# Reshaping a helical minibinder against KdsC

The target was KdsC, the bacterial 3-deoxy-D-manno-octulosonate 8-phosphate phosphatase. The site was a largely helical surface, with a hydrophobic patch bordered by loops and by polar and charged side chains. All structures and binding effects described here were predicted rather than measured, so experiments might show something different.

Target sequence: MIKAVLLDIDGVLTNGKVIVDSQGNEFKSIDFKDIDAVFEMKRRGIKIGLLTGETTPITLFFKERFKPDFFYNGCKNKPAALAEIMEQSGISADEICYAGDGKYDIQIMKLVKYAASPANAIPEVKEISNILLERNGGDGCVWELMEKLQEKMNVH

Starting minibinder, 82 residues: SPESRERIRRLLGALDRLIEIDRELVANGRVDPRRANRAMIREIKLLAELNESEPPEVQARLEQDPAYQEYARRYAEYKRRD

Modelled complex:
């Protein structure tokens, strides 16, 4: 039974790319299906975490837009964030799903029961995943994840 | 360094205890889940401490350690049971 879903931002909620203009402004796109999925999981009592290695101003938009229960920016030591989440919430690792796409996701993905990767994740990440998503990051993969997890979620 | 080796040894010993708790859960179904969770949190904290205190090449050596590889194999098997 899953009580928390933890998400990397870039490469999961986004396609892992950034558009930059000549003034250095950064632009990322979000699929509304993934926003809907996050709020539906929250409505079902699932705790939502966002973990990102980035500290740029756009990460605060993700915090505001998704309203996660846990938010870690500047976080390359994702096992440390996992320990804090488990300690504060009482949720165990076998009640957690983590979705990631890159090398900094590998340790936390090996520690949680459910490791999910979007279709465009790096091969090493896919190799350790037990939930392989058919959609790319930023293209509804979190909506797909929610659907694959429905039988593992509590009915309220 | 000798300090790094000692920290890795403590992590691996703690992972063995976590594997013991998991084995008891499978055999008996009677291990207190909260005690098991606190033990897991402690082991994750040791790994996180290693990530903060050691250069990447030391961390790569941990991944080649036979005891760490055995933990990873056992945990992958545990994940497959679900």
């Amino acid at each position: 039974m899953i009580k928390a879903v933890l998400l990397d931002i870039d490469g999961v909620l986004t396609n892992g790319k950034v558009i930059v203009d000549s003034q250095g402004n950064e632009f990322k796109s979000i699929d509304f299906k993934d926003i809907d999925a996050v709020f539906e999981m929250k409505r079902r009592g699932i705790k939502i975490g966002l973990l990102t290695g980035e500290t740029t101003p756009i990460t605060l938009f993700f915090k505001e837009r998704f309203k996660p229960d846990f938010f870690y920016n500047g976080c390359k030591n994702k096992p440390a964030a996992l320990a804090e989440i488990m300690e504060q919430s009482g949720i165990s690792a076998d009640e957690i799903c983590y979705a990631g796409d890159g090398k900094y996701d590998i340790q936390i993905m090996k520690l949680v029961k459910y490791a999910a990767s979007p279709a465009n994740a790096i091969p090493e990440v896919k190799e350790i995943s037990n939930i392989l998503l058919e959609r790319n990051g930023g293209d509804g993969c979190v909506w797909e994840l929610m659907e694959k997890l429905q039988e593992k979620m509590n009915v309220h | 360094s000798p300090e790094s080796r000692e920290r890795i040894r403590r992590l691996l010993g703690a992972l063995d205890r976590l594997i013991e708790i998991d084995r008891e859960l499978v055999a008996n179904g009677r291990v207190d889940p909260r005690r098991a969770n606190r033990a897991m949190i402690r082991e994750i904290k040791l790994l996180a401490e290693l990530n903060e205190s050691e250069p990447p090449e030391v961390q790569a050596r941990l991944e080649q350690d036979p005891a760490y590889q055995e933990y990873a194999r056992r945990y992958a098997e545990y994940k497959r049971r679900d």

In the starting model, binder helix 2 lay across the site, with its Ile44 against the target's Pro79, Leu82, Ala83, Met86 and Leu111. Binder helix 4 met the target's Asp94 and the stretch from Met109 to Lys113. Each variant was made from, and compared with, the working design, meaning the best sequence up to that point.

## 1. A48K

A48K ranked far worse than the starting design. Ala48, on binder helix 2, had rested against the target's Ala80 while its backbone hydrogen-bonded to the target's Asn77. With lysine there, the binder could not be placed with confidence. So close an approach of the backbone probably left little room for a long side chain.

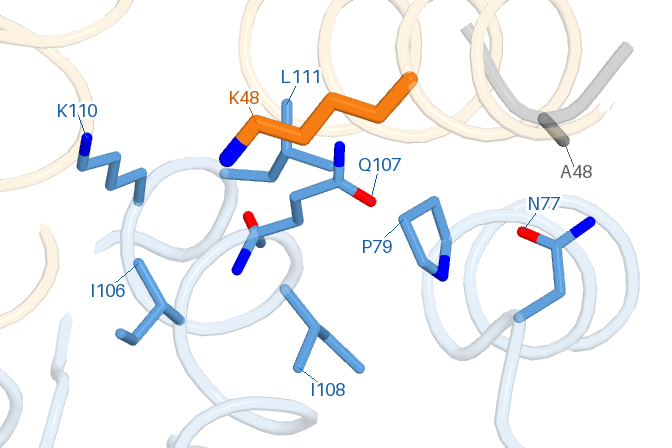
A48K overlaid on the earlier pose, with the old side chain gray, the new one orange and target residues, including Asn77, Pro79 and Gln107, blue. Throughout, dashed lines are the polar contacts of just the one model drawn; the text goes by what most predictions agree on, which may be fewer bonds.

## 2. N37F

N37F was predicted to be very harmful. Asn37 of binder helix 2 had lain against Ser92 in a target loop, and the phenylalanine variant had no reliable pose. A bulky, nonpolar ring may have been a poor partner for this small polar residue.

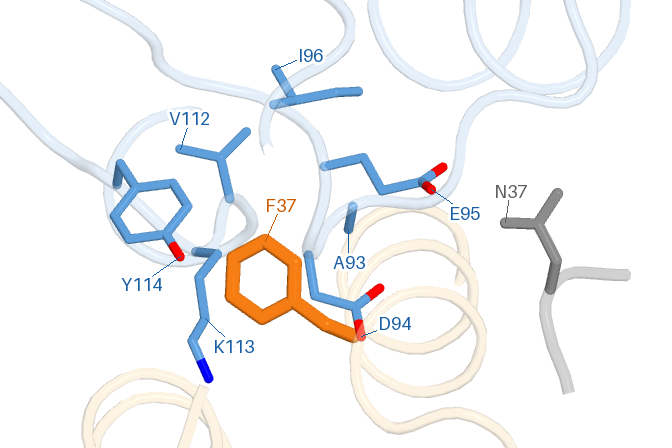
N37F overlaid on the earlier pose, near target residues Ala93, Asp94 and Lys113.

## 3. Y75I

Y75I ranked about the same and was not kept. On binder helix 4, Tyr75 had packed against the target's Leu111 and hydrogen-bonded to its backbone, whereas isoleucine only grazed the target's Lys110. The tyrosine's contacts looked useful, but this design apparently depended little on them.

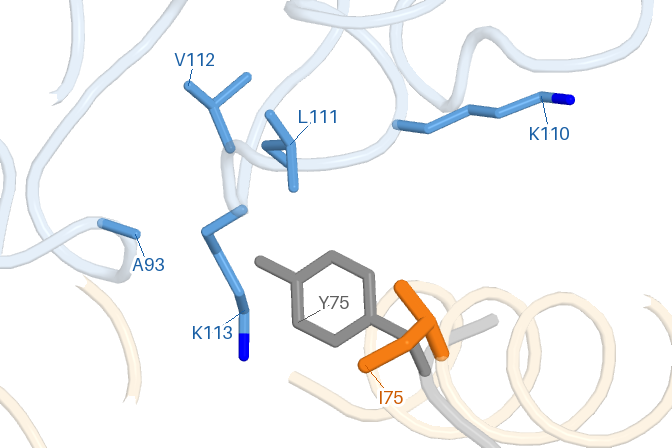
Y75I with target residues Lys110, Leu111 and Val112.

## 4. E52K

With E52K, the modelled interface deteriorated sharply. Glu52 on binder helix 2 had hydrogen-bonded to the target's Asn77, and no dependable complex emerged with lysine. Glutamate can accept a hydrogen bond from an amide and lysine cannot, although the reversed charge or extra length might also have mattered.

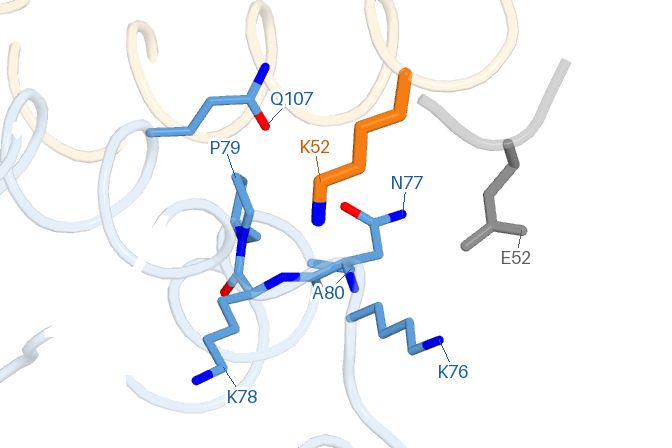
E52K overlaid on the earlier pose, near target residues Lys76, Asn77 and Lys78.

## 5. K45E

The opposite charge reversal, K45E, ranked far worse. Lys45 on binder helix 2 had formed a salt bridge with the target's Glu87. The variant's placement was uncertain, but exchanging that attraction for two facing carboxylates offered a plausible cause.

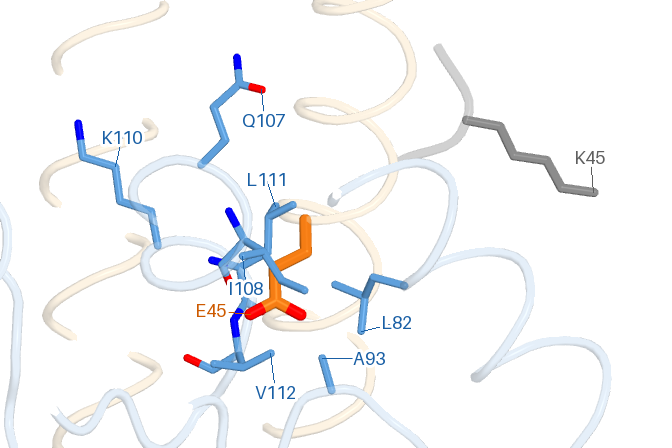
K45E overlaid on the earlier pose, with target residues Leu82, Gln107 and Leu111.

## 6. A48I

A48I was predicted to do severe harm. The binder's alanine had fitted closely beside the target's Asn77 and Ala80, while isoleucine gave no trustworthy arrangement of the two chains. Since isoleucine is uncharged, bulk became a likelier explanation than charge at this position.

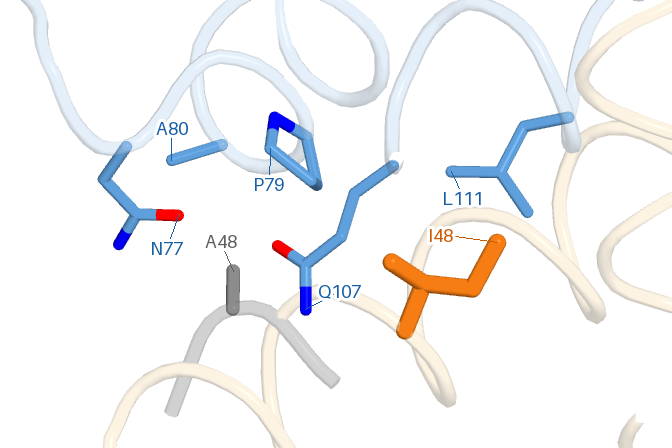
A48I overlaid on the earlier pose, near target residues Asn77, Pro79 and Ala80.

## 7. A48L

A48L ranked far below the working design. Alanine's contacts with the target's Asn77 and Ala80 again gave way to an uncertain pose. Leucine branches farther from the backbone than isoleucine, yet that brought no rescue, suggesting that all three replacements were simply too large.

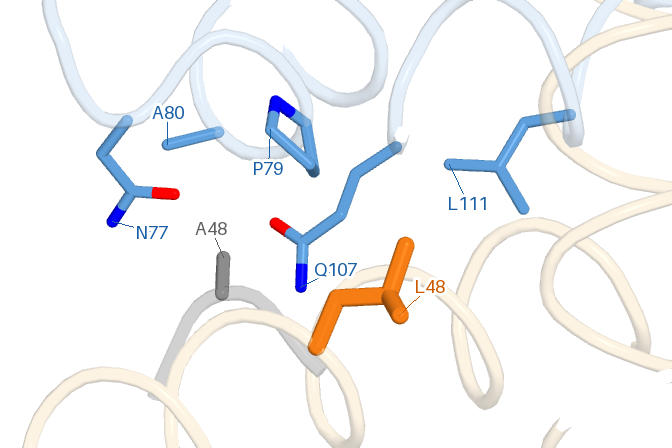
A48L overlaid on the earlier pose, near target residues Asn77, Pro79 and Ala80.

## 8. L47I

L47I was predicted to be harmless, though it offered no gain and was set aside. Leu47 on binder helix 2 had touched the target's Pro79 and Gln107; isoleucine kept Pro79 and exchanged Gln107 for Leu111. An aliphatic side chain of the same size seemed to fill the space equally well.

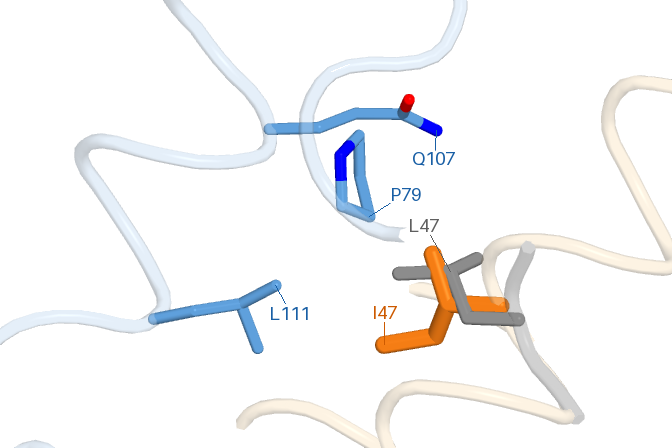
L47I with target residues Pro79, Gln107 and Leu111.

## 9. N37D

The modelled interface deteriorated greatly with N37D. The binder's asparagine had contacted the target's Ser92, but aspartate yielded no convincing pose. These side chains are nearly the same size, so bulk could not be the whole story here. The position may have needed the neutral amide itself.

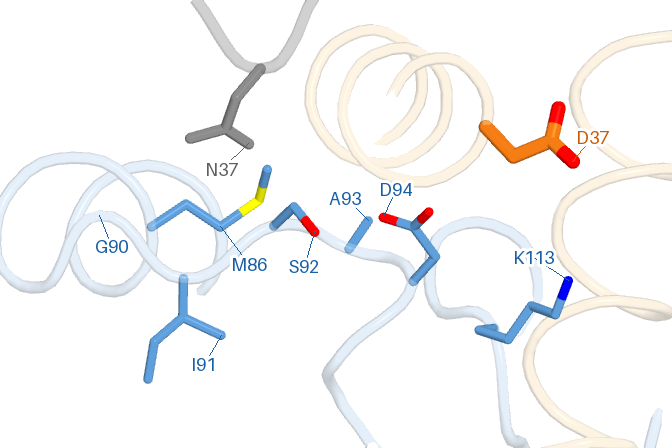
N37D overlaid on the earlier pose, near target residues Ser92, Ala93 and Asp94.

## 10. Y78K

Y78K left the ranking essentially unchanged and was not carried forward. Tyr78 on binder helix 4 had packed against and hydrogen-bonded to the target's Asp94, and lysine made a salt bridge to it instead. Elsewhere, the binder's Glu63 came close to the target's Glu124, a like-charge pairing that might have offset any benefit.

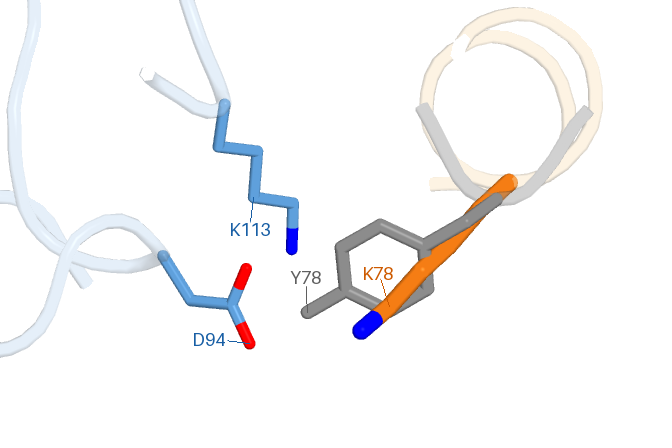
Y78K with target residues Asp94 and Lys113.

## 11. N37Y

N37Y ranked much worse. Where the binder's asparagine had sat against the target's Ser92, tyrosine left the complex poorly defined. A hydroxyl did not make the ring acceptable, and the three substitutions here together pointed to a preference for something compact, polar and uncharged.

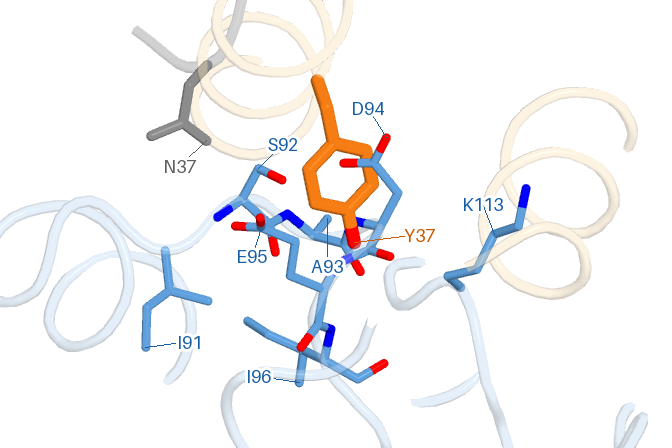
N37Y overlaid on the earlier pose, near target residues Ile91, Ser92 and Asp94.

## 12. Y78R

Y78R ranked better, and this variant became the working design. The binder's Tyr78 had made packing and hydrogen-bond contacts with the target's Asp94, whereas arginine found no consistent partner. The binder's Tyr75 also stopped packing against the target's Leu111. A positive charge near an aspartate made chemical sense, but the contacts did not explain the gain.

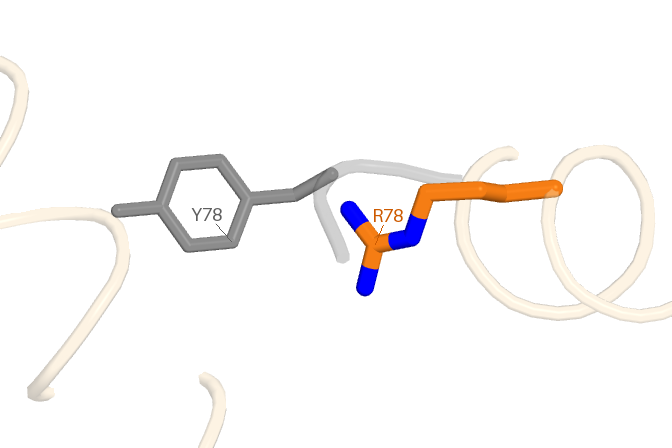
Y78R, with the old binder overlaid on the new pose and no target residue close enough to draw.

## 13. E43F

With E43F, the modelled interface improved greatly, and the substitution joined Y78R in the working design. Glu43 on binder helix 2 had made no lasting contact with the target, while phenylalanine packed against the target's Leu111. Replacing a carboxylate with a nonpolar ring probably covered that leucine better and extended the hydrophobic centre of the interface.

Helix 4 was also more engaged: the binder's Tyr75 gained packing and a backbone hydrogen bond with Leu111, and its Arg78 formed a salt bridge with the target's Asp94. The binder's Leu47 meanwhile lost contact with the target's Pro79. Some of the benefit may therefore have come from a change in how the helices were seated.

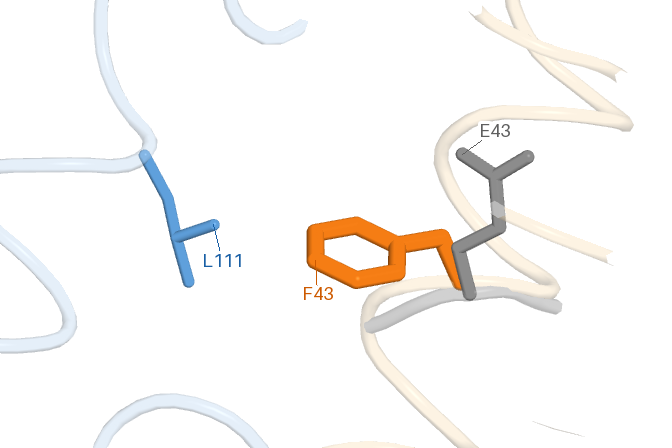
E43F with target residue Leu111.

## 14. K45Y

K45Y ranked level with the new working design and was not adopted. The binder's lysine had formed a salt bridge with the target's Glu87; tyrosine hydrogen-bonded to that residue and lay along the target's Ala83, Glu84 and Glu87. The binder's Asn51 lost its packing against the target's Asn77. Taken with K45E, this suggested that position 45 needed to complement Glu87 but could do so without a positive charge.

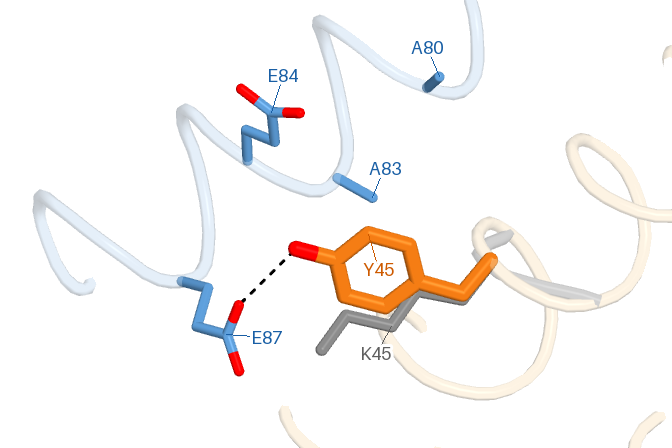
K45Y with target residues Ala83, Glu84 and Glu87.

## 15. E52N

E52N was predicted to be neutral, so the binder kept Glu52. Asparagine preserved the hydrogen bond to the target's Asn77, although the binder's Asn51 no longer packed against that residue. Set beside E52K, this implied that a suitable hydrogen-bonding group mattered more than negative charge.

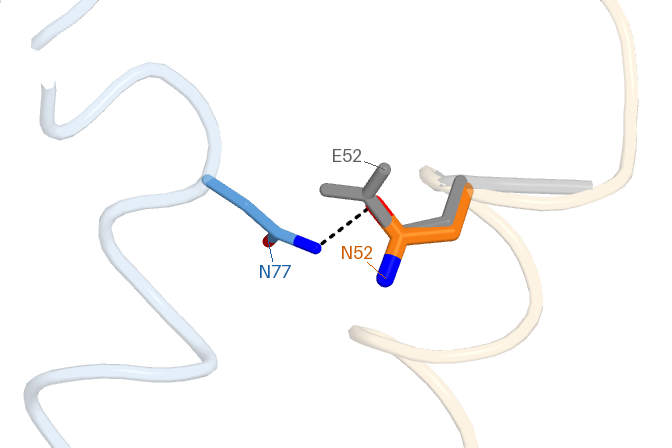
E52N with target residue Asn77.

## 16. L47Y

L47Y was predicted to be strongly harmful. In the working design, Leu47 touched the target's Leu111, and tyrosine reached Pro79 and Gln107 as well. However, the binder's Asn51, one helical turn away, lost both its hydrogen bond and its packing with the target's Asn77. The larger ring may have gained its contacts by disturbing this more valuable polar pairing.

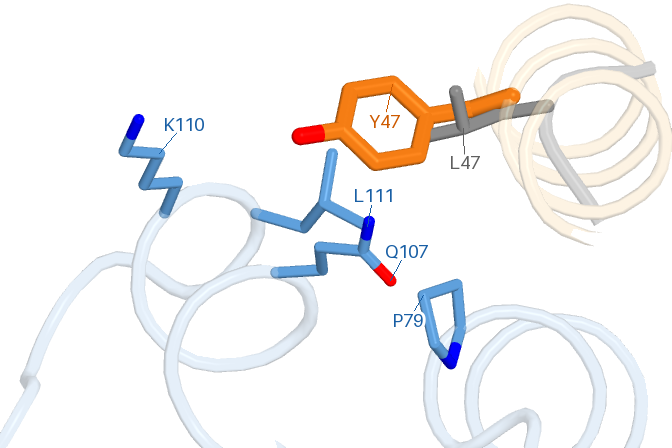
L47Y with target residues Pro79, Gln107 and Leu111.

## 17. Q59S

Q59S made no appreciable difference to the ranking and was left out. At this position on binder helix 3, glutamine and serine both merely brushed the target's Gln107. A salt bridge appeared between the binder's Glu63 and the target's Lys110, with no evident benefit.

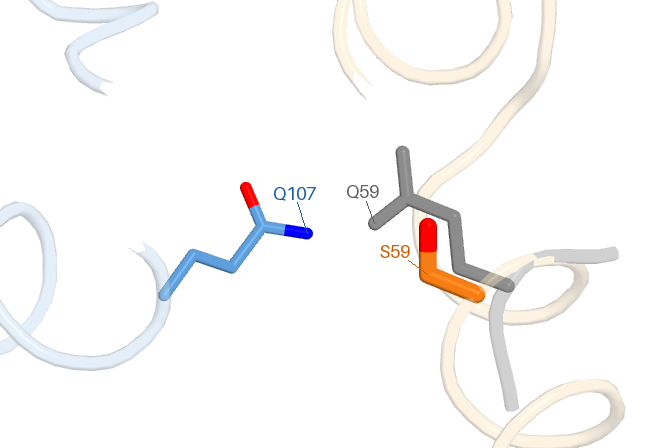
Q59S with target residue Gln107.

## The resulting design and what KdsC asked of it

The best design carried E43F and Y78R. It ranked far better than the start, and its interface was predicted with confidence.

Final sequence: SPESRERIRRLLGALDRLIEIDRELVANGRVDPRRANRAMIRFIKLLAELNESEPPEVQARLEQDPAYQEYARRYAERKRRD

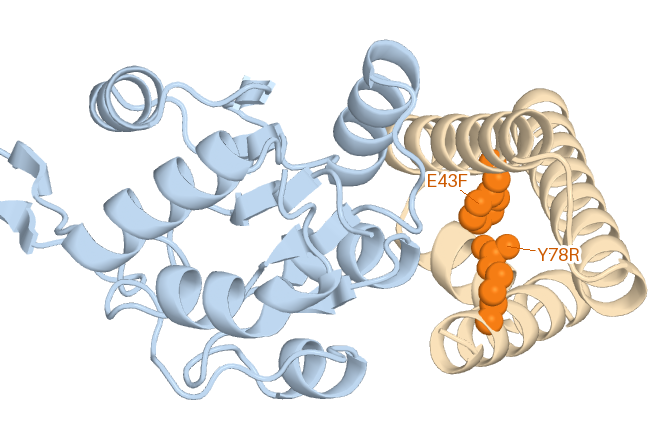
The whole final complex, with the target pale blue, the binder pale orange and the side chains introduced by E43F and Y78R as orange spheres.

The predictions favored a hydrophobic face on binder helix 2. Met40, Ile41 and Ile44 covered the patch around the target's Met86, although none was varied. The largest gain came from adding phenylalanine at binder position 43, against the target's Leu111. Position 47 suited a medium aliphatic side chain, leucine or isoleucine, and fared badly with tyrosine.

Around that face, the models favored closely matched side chains. Binder position 48 did best with the small alanine, and position 37 with asparagine. Position 45 took lysine or tyrosine as a partner for the target's Glu87. Position 52 took glutamate or asparagine to hydrogen-bond with the target's Asn77, alongside the binder's Asn51. Helix 4 was more forgiving: isoleucine was tolerated at 75 in the starting design, and arginine was preferred at 78, where it eventually paired with the target's Asp94.

The changes to avoid, by these predictions, all lay on binder helix 2: bulk at 48, a ring or an acid at 37, tyrosine at 47, and charge reversal at 45 or 52.